The surface in question belongs to a putative pterin-4-alpha-carbinolamine dehydratase and consists of a helix, a neighbouring strand and the loops around them. It offers a binder hydrophobic side chains to cover, several acidic groups, and strand backbone available for hydrogen bonding.

Target sequence: MEVEMSDLKAHSCEACSPNASKATEEEKQQLHKEVPDWEILEIDGEEQLHKVYKLKNFVKALELTNKIGELAEEEDHHPVVVLEYGKVAVSWWSHEIGGLHKNDFILAARTDAAFNDMQ

The starting design is a 72-residue minibinder: MARLRRRQTVKGRDPELVFIVYDPRGRPRFPVVGAKPPPGPDDDEEAVERALERLIALLERIARRAERRRRR

In silico complex, binder last:
């Protein structure tokens, strides 16, 4: 049975070693449907998932930043977070493989959930 | 290992920018920018300070864990 993609945030992250394979183009297309507001960007030769959240004020942006940090600590996988007044930009990717892994999409979905829980 | 840092506003951007960058290579994708937290009209200054303290503690935990891995 194929893995169900419809509740991506509930999937378990897998260990990602330097030998892990990047998500294939087909896998990225399917996973991306679950996080359609995230962009896939190429920066310095590496693909990254990127999204900007708008928030009412600085304390809310900071709250989201803290939630993202906790997600990163839980999975021992850390994003780039850019915190500004009323705005949080987040980039997920797997540095060890130089690109995107399924885990990055899972964490993007969990980031969306954290943001939605704050609204 | 990135740390929260303060610096001046550049090119007319709002002053209270805080960048948090965690890159295992230790090179931020974006500039690390820090300033005094800007309590906006809708911010409780005390709530901002508490949230910042939580973030700094989190960053320190992350940095310590990363250091332990490098030593292995």
């Amino acid at each position: 049975m194929e893995v169900e993609m419809s509740d991506l945030k509930a999937h378990s992250c897998e260990a990602c070693s330097p030998n892990a394979s990047k998500a294939t183009e087909e896998e990225k297309q399917q996973l991306h449907k679950e996080v359609p507001d995230w962009e896939i960007l190429e920066i310095d030769g590496e693909e990254q998932l990127h999204k900007v959240y708008k928030l009412k004020n600085f304390v809310k942006a900071l709250e989201l930043t803290n939630k993202i940090g906790e997600l990163a600590e839980e999975e021992d996988h850390h994003p780039v977070v850019v915190l500004e007044y009323g705005k949080v930009a987040v980039s997920w990717w797997s540095h060890e493989i130089g690109g995107l892994h399924k885990n990055d999409f899972i964490l993007a979905a969990r980031t969306d959930a954290a943001f939605n829980d704050m609204q | 290992m990135a740390r929260l840092r303060r610096r001046q506003t550049v090119k007319g951007r709002d002053p209270e920018l805080v960048f948090i960058v965690y890159d295992p290579r230790g090179r931020p994708r974006f500039p690390v920018v820090g300033a005094k937290p800007p309590p906006g009209p809708d911010d409780d200054e005390e709530a901002v300070e508490r949230a910042l303290e939580r973030l700094i503690a989190l960053l320190e935990r992350i940095a310590r864990r990363a250091e332990r891995r490098r030593r292995r």

Nothing here is measured in a lab: the structures and the effect of each edit are all computed. Each candidate is made from the best design so far, called the baseline, and compared with it. At the outset, the binder has no reliably modelled position on the target.

The first candidate combines two edits in binder loops, F30I and D43M, and is predicted to be damaging. One trades an aromatic ring for a branched side chain, and the other replaces a negative charge with a hydrophobic group. Neither design has a dependable pose, and the two effects cannot be separated.

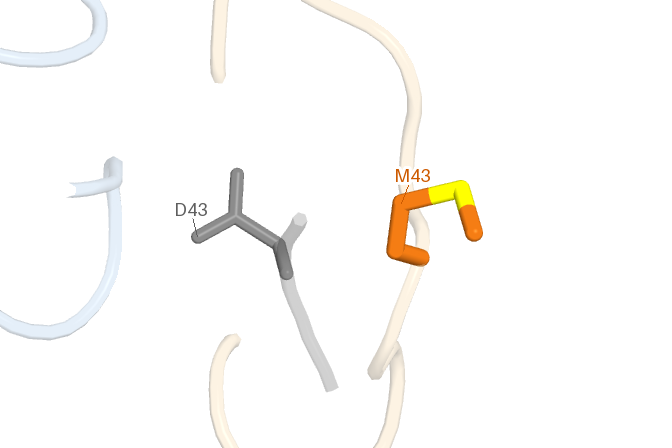
The D43M site with the old binder laid onto the new pose, the old side chain gray and the new one orange; target residues, blue in close-ups, are too distant to be drawn here. The close-ups each come from a single predicted structure, whose polar contacts are dashed; the description keeps to bonds found in a majority of the models.

With A51V, in the binder's helix, computed binding goes down. Valine generally suits a helix less well than alanine, which may contribute, but the binder's placement is too uncertain to implicate any contact.

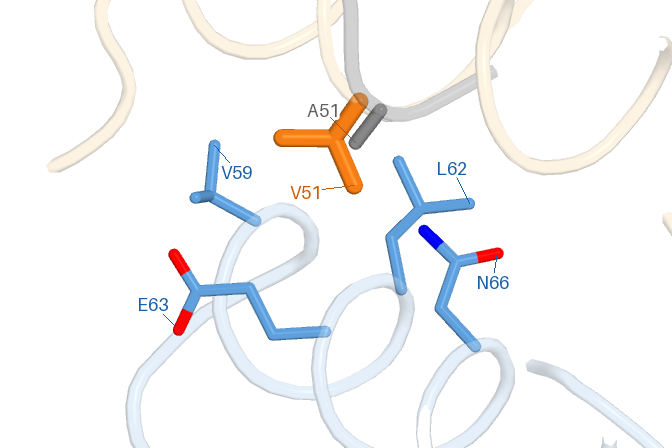
A51V with the target's Val59, Leu62, Glu63 and Asn66.

L17F, in a binder strand, is predicted to be tolerated. The larger, aromatic side chain leaves the pose unresolved and brings no clear gain, so Leu17 stays.

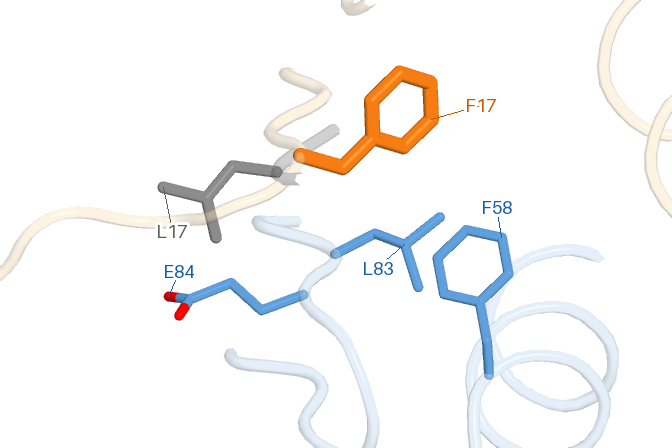
L17F with the target's Phe58, Leu83 and Glu84.

Back in the binder's helix, A47I lowers computed binding. Isoleucine adds hydrophobic bulk that branches close to the backbone, but there are no trustworthy contacts to explain the loss.

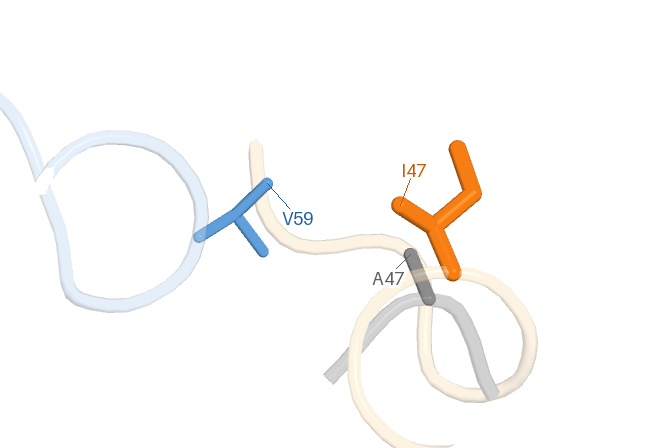
A47I beside the target's Val59.

A47Y, at the same position, is also predicted to be damaging, again without a settled pose. Since two differently shaped large residues both do worse than alanine, size may be the difficulty. The starting design remains the baseline.

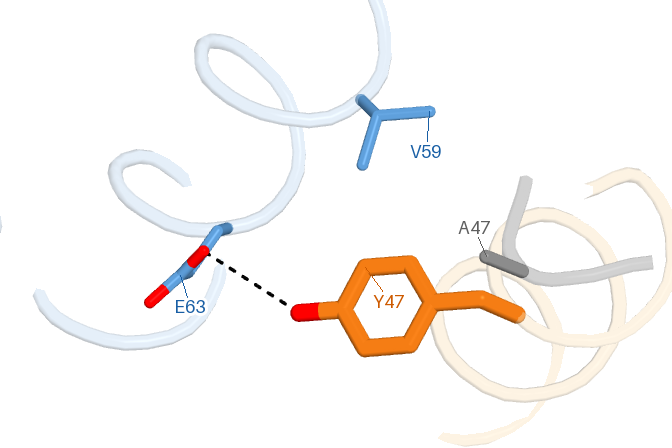
A47Y with the target's Val59 and Glu63.

The loop edit P37A is predicted to be advantageous. The binder now takes a defined position, with its Ala37 just grazing the target's Phe58 and Tyr85. So light a contact suggests that the benefit comes from freeing the backbone of proline's ring constraint. P37A is carried forward.

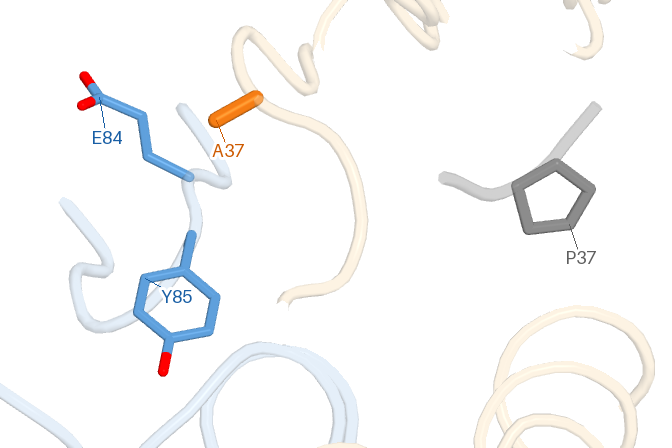
P37A with the target's Glu84 and Tyr85, the old binder laid onto the new pose.

Next door, P38R makes computed binding go up sharply. Arginine, like the proline before it, only brushes the target's Phe58 and Tyr85. The gains lie elsewhere: binder Ala37 now rests against target Phe58, and binder Val32 against target Val81. Removing another proline plausibly lets the loop and the preceding strand settle closer, and no salt bridge appears that would credit the new charge. This candidate becomes the baseline.

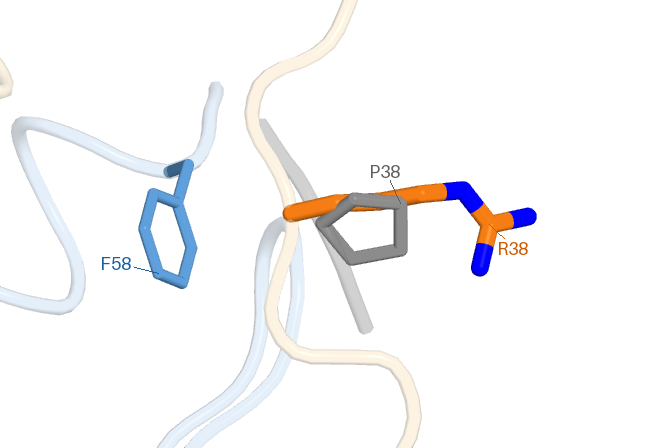
P38R near the target's Phe58.

G34A, in the binder strand leading into that loop, is predicted to be strongly damaging. Alanine presses against the target's Leu83, which glycine hardly reaches, and binder Asp43 and Leu58 gain contacts with target Val59 and Glu73, respectively. However, the salt bridge from binder Arg29 to target Asp76 disappears, as does the packing of binder Val32 against target Thr65. On this baseline, accommodating the methyl group seems to cost more than it returns, and the edit is dropped.

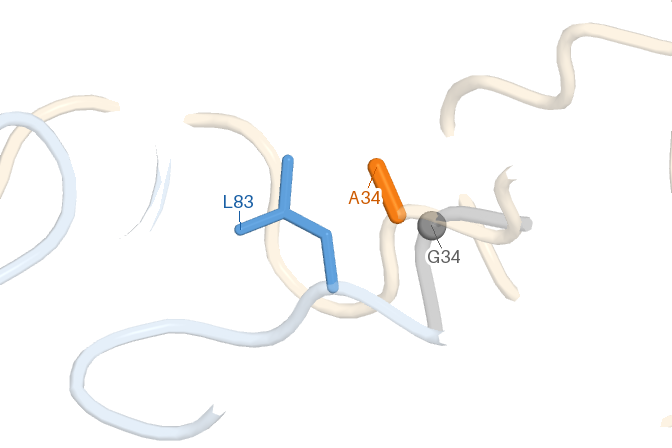
G34A beside the target's Leu83.

When A35R in the strand is combined with A51Q in the helix, computed binding goes up. Binder Arg35 keeps alanine's backbone hydrogen bond to target Leu83 and adds packing against target Val82. Binder Gln51 retains the contact with target Leu62 and the backbone hydrogen bond to target Asn66, while adding a contact with target Glu63 and a side-chain hydrogen bond to Asn66. Both longer side chains reach more of the surface, and glutamine's amide is a natural partner for asparagine. The pair is carried forward, though neither edit can be credited alone.

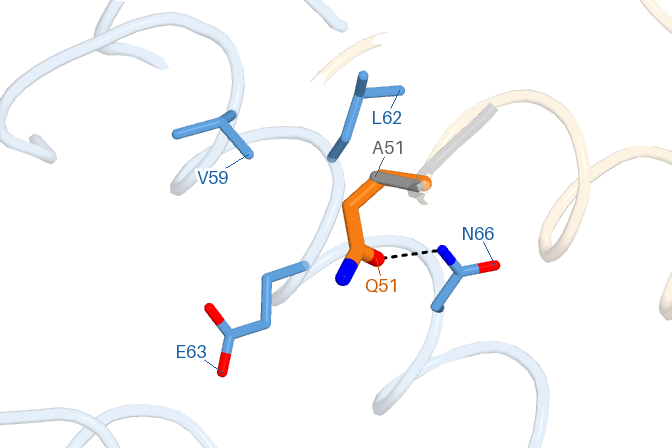
A51Q with the target's Val59, Leu62, Glu63 and Asn66.

A candidate carrying R35P and K36T is predicted to be damaging. In the binder loop, Lys36 only skims the target's Glu84 and Tyr85, whereas Thr36 hydrogen bonds to both, and binder Ala37 gains a contact with target Leu83. But Pro35, which has no backbone NH, loses the hydrogen bond to Leu83 and the packing against target Val82, leaving a faint touch on Glu84. Binder Val32 also leaves target Val81. Disrupted strand pairing probably outweighs the new bonds, although the edits are not tested separately.

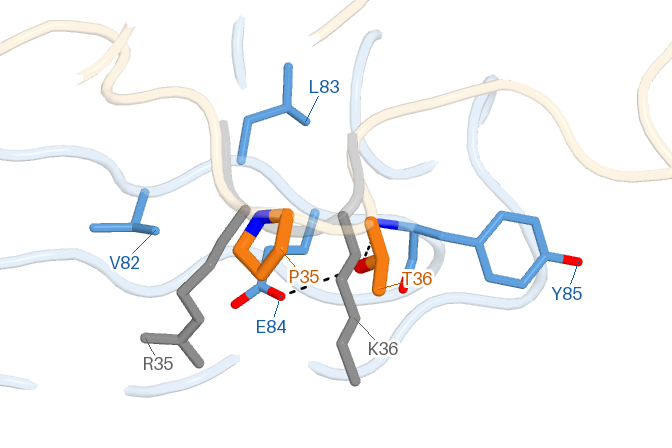
R35P and K36T with the target's Val82, Leu83, Glu84 and Tyr85.

With R35M, computed binding falls steeply. Methionine lies against the target's Leu83, but arginine's backbone hydrogen bond to that residue and its contact with target Val82 are gone. A new contact between binder Asp43 and target Val59 does not compensate. Hydrophobic contact here appears to be a poor substitute for strand pairing.

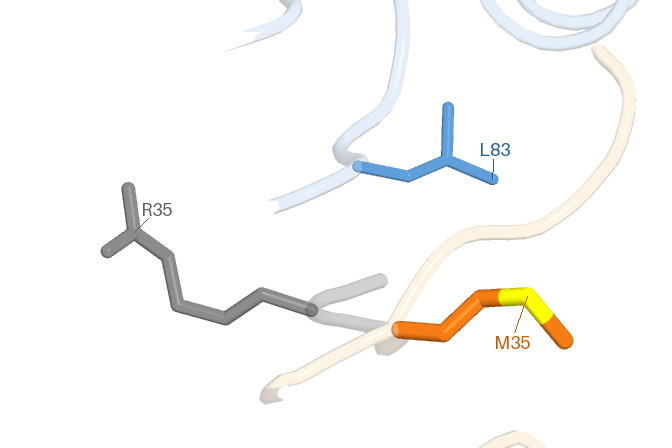
R35M with the target's Leu83, the old binder laid onto the new pose.

Removing the side chain with R35G is likewise predicted to be severely damaging. Glycine keeps no lasting contact with the target, and the binder shifts. Its Asp42, Asp43 and Leu58 pick up contacts with target Asn57, Val59 and Glu73, respectively, but its Arg29 loses target Asp76 and its Phe30 leaves target Gly69 and His78. All three replacements for Arg35 lose the backbone bond to target Leu83, suggesting that this bond helps hold the binder in register. Arg35 stays.

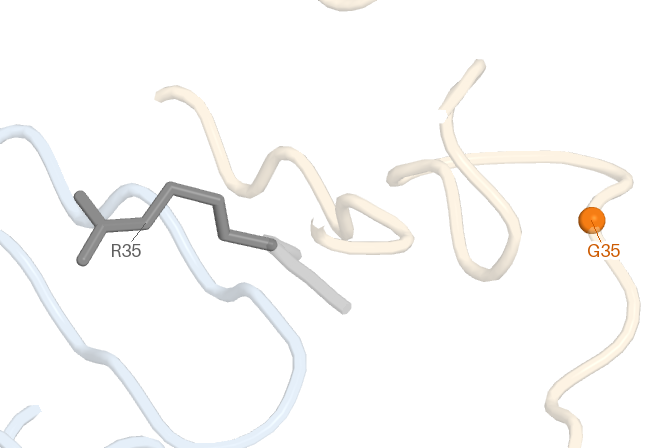
R35G with the old binder laid onto the new pose and no target residue near enough to draw.

A37P restores a proline to the binder loop, and computed binding goes down. Either residue sits against the target's Phe58, while binder Val33 gains target Val82 and binder Val32 loses target Val81. That exchange does not explain the drop, but the result agrees with the earlier inference that proline constrains this loop unfavorably.

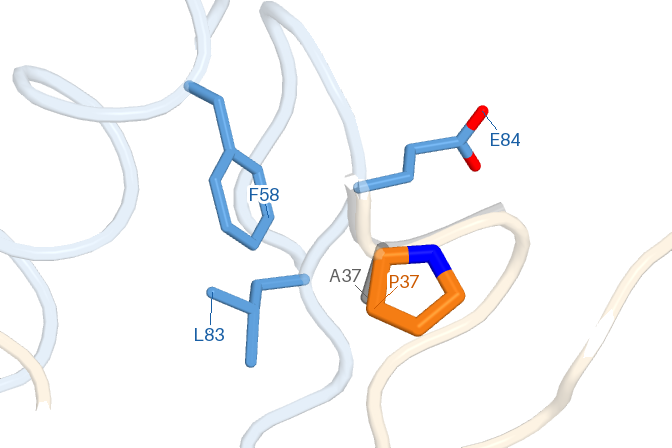
A37P with the target's Phe58, Leu83 and Glu84.

R61E, a charge reversal in the binder's helix, is predicted to be tolerated. Arg61 forms a salt bridge with the target's Glu70, whereas Glu61 finds no stable partner, and binder Arg65 loses its hydrogen bond to the backbone of target Glu73. Binder Arg54 takes over the bridge to Glu70, which may be why little changes overall. The baseline keeps Arg61.

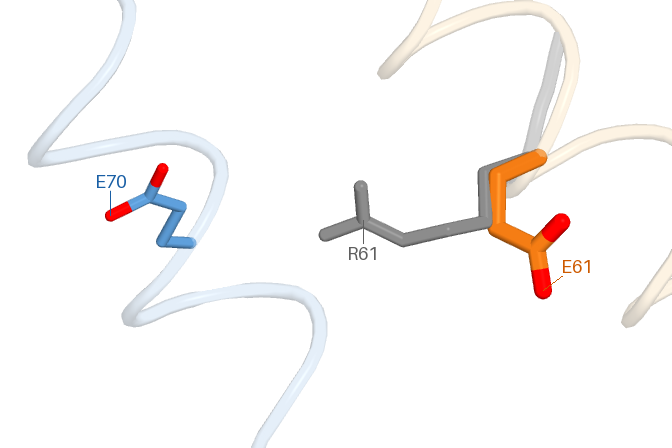
R61E with the target's Glu70.

G34A, now made on the baseline containing Arg35 and Gln51, is predicted to be advantageous. Alanine again turns a marginal contact with target Leu83 into packing, but this time the bridge from binder Arg29 to target Asp76 survives. Binder Val33 and Asp42 gain contacts with target Val82 and Tyr85, while binder Val32 and Ala37 give up theirs with target Val81 and Phe58. The intervening pair of edits may steady the interface enough to accept the methyl group, a reminder that an edit's effect depends on its background. G34A is carried forward.

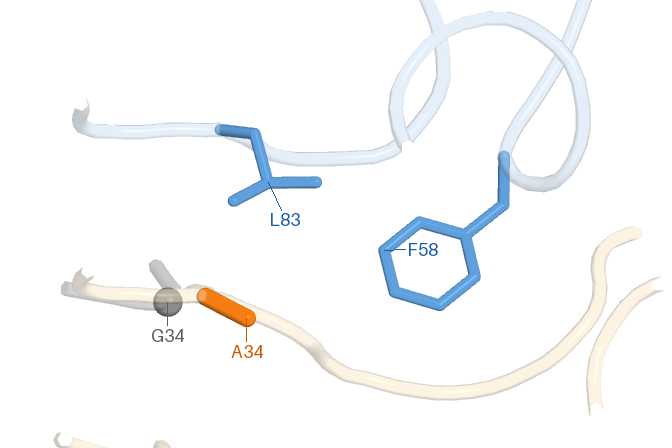
G34A with the target's Phe58 and Leu83.

P15I, in another binder strand, sends computed binding far down. Proline has no consistent target contact, while isoleucine reaches the target's Phe58. Binder Ala37 also regains Phe58, and binder Arg27 engages target His95. Meanwhile, binder Val33 and Arg35 both lose their packing against target Val82, and binder Asp42 no longer lies against target Tyr85. The new contacts seem to come at the expense of more valuable ones along the target strand, and Pro15 stays.

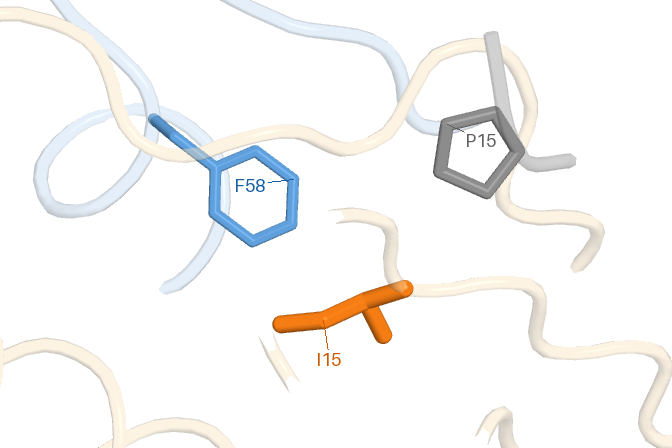
P15I with the target's Phe58, the old binder laid onto the new pose.

The best design overall carries G34A, A35R, P37A, P38R and A51Q. Its interface is modelled with confidence, and its predicted binding is far better than that of the start.

Final sequence: MARLRRRQTVKGRDPELVFIVYDPRGRPRFPVVARKARPGPDDDEEAVERQLERLIALLERIARRAERRRRR

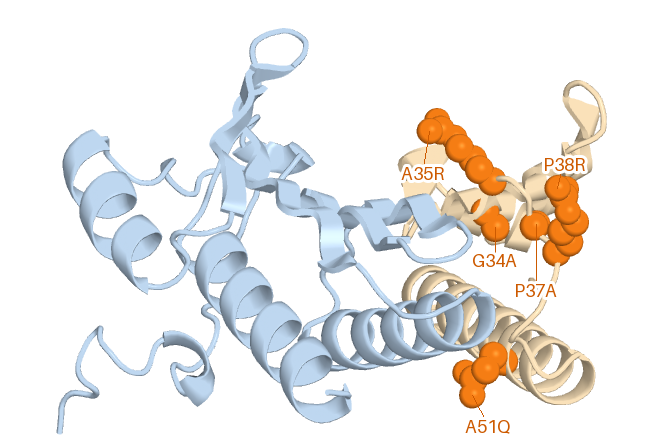
The whole final complex, with the target pale blue, the binder pale orange and the side chains that differ from the start as orange spheres.

For this target, the predictions favor a binder that pairs with the target strand, here through backbone hydrogen bonds from binder Pro31, Val33 and Arg35 to target Val81 and Leu83. Arginine at binder position 35 supports that pairing while covering target Val82. A small alanine at 34 adds packing against Leu83, though it helps only in the design that already has Arg35 and Gln51. At one end, the binder's aromatic Phe30 covers target Gly69, His78, Pro79 and Val81. At the other, binder Asp42 and Asp43 supply hydrogen bonds around target Asn57 to Val59 and Tyr85.

Along the target helix, the favored model places hydrophobic binder residues Val48 and Leu52 over target Phe58, Val59 and Leu62, with the amide of binder Gln51 beside target Asn66. Binder arginines 29, 61, 65 and 69 meet the acidic patch of target Glu70, Glu73 and Asp76, although Arg61 appears replaceable when Arg54 can step in. Many of these contacts are seen in the model without being tested individually.

The predictions disfavor proline at binder positions 37 and 38, isoleucine in place of Pro15 and, on the poorly placed starting design, bulky residues at 47 or valine at 51. Most consistently, they disfavor edits at 35 that give up the backbone bond to the target's Leu83, even when new contacts appear elsewhere.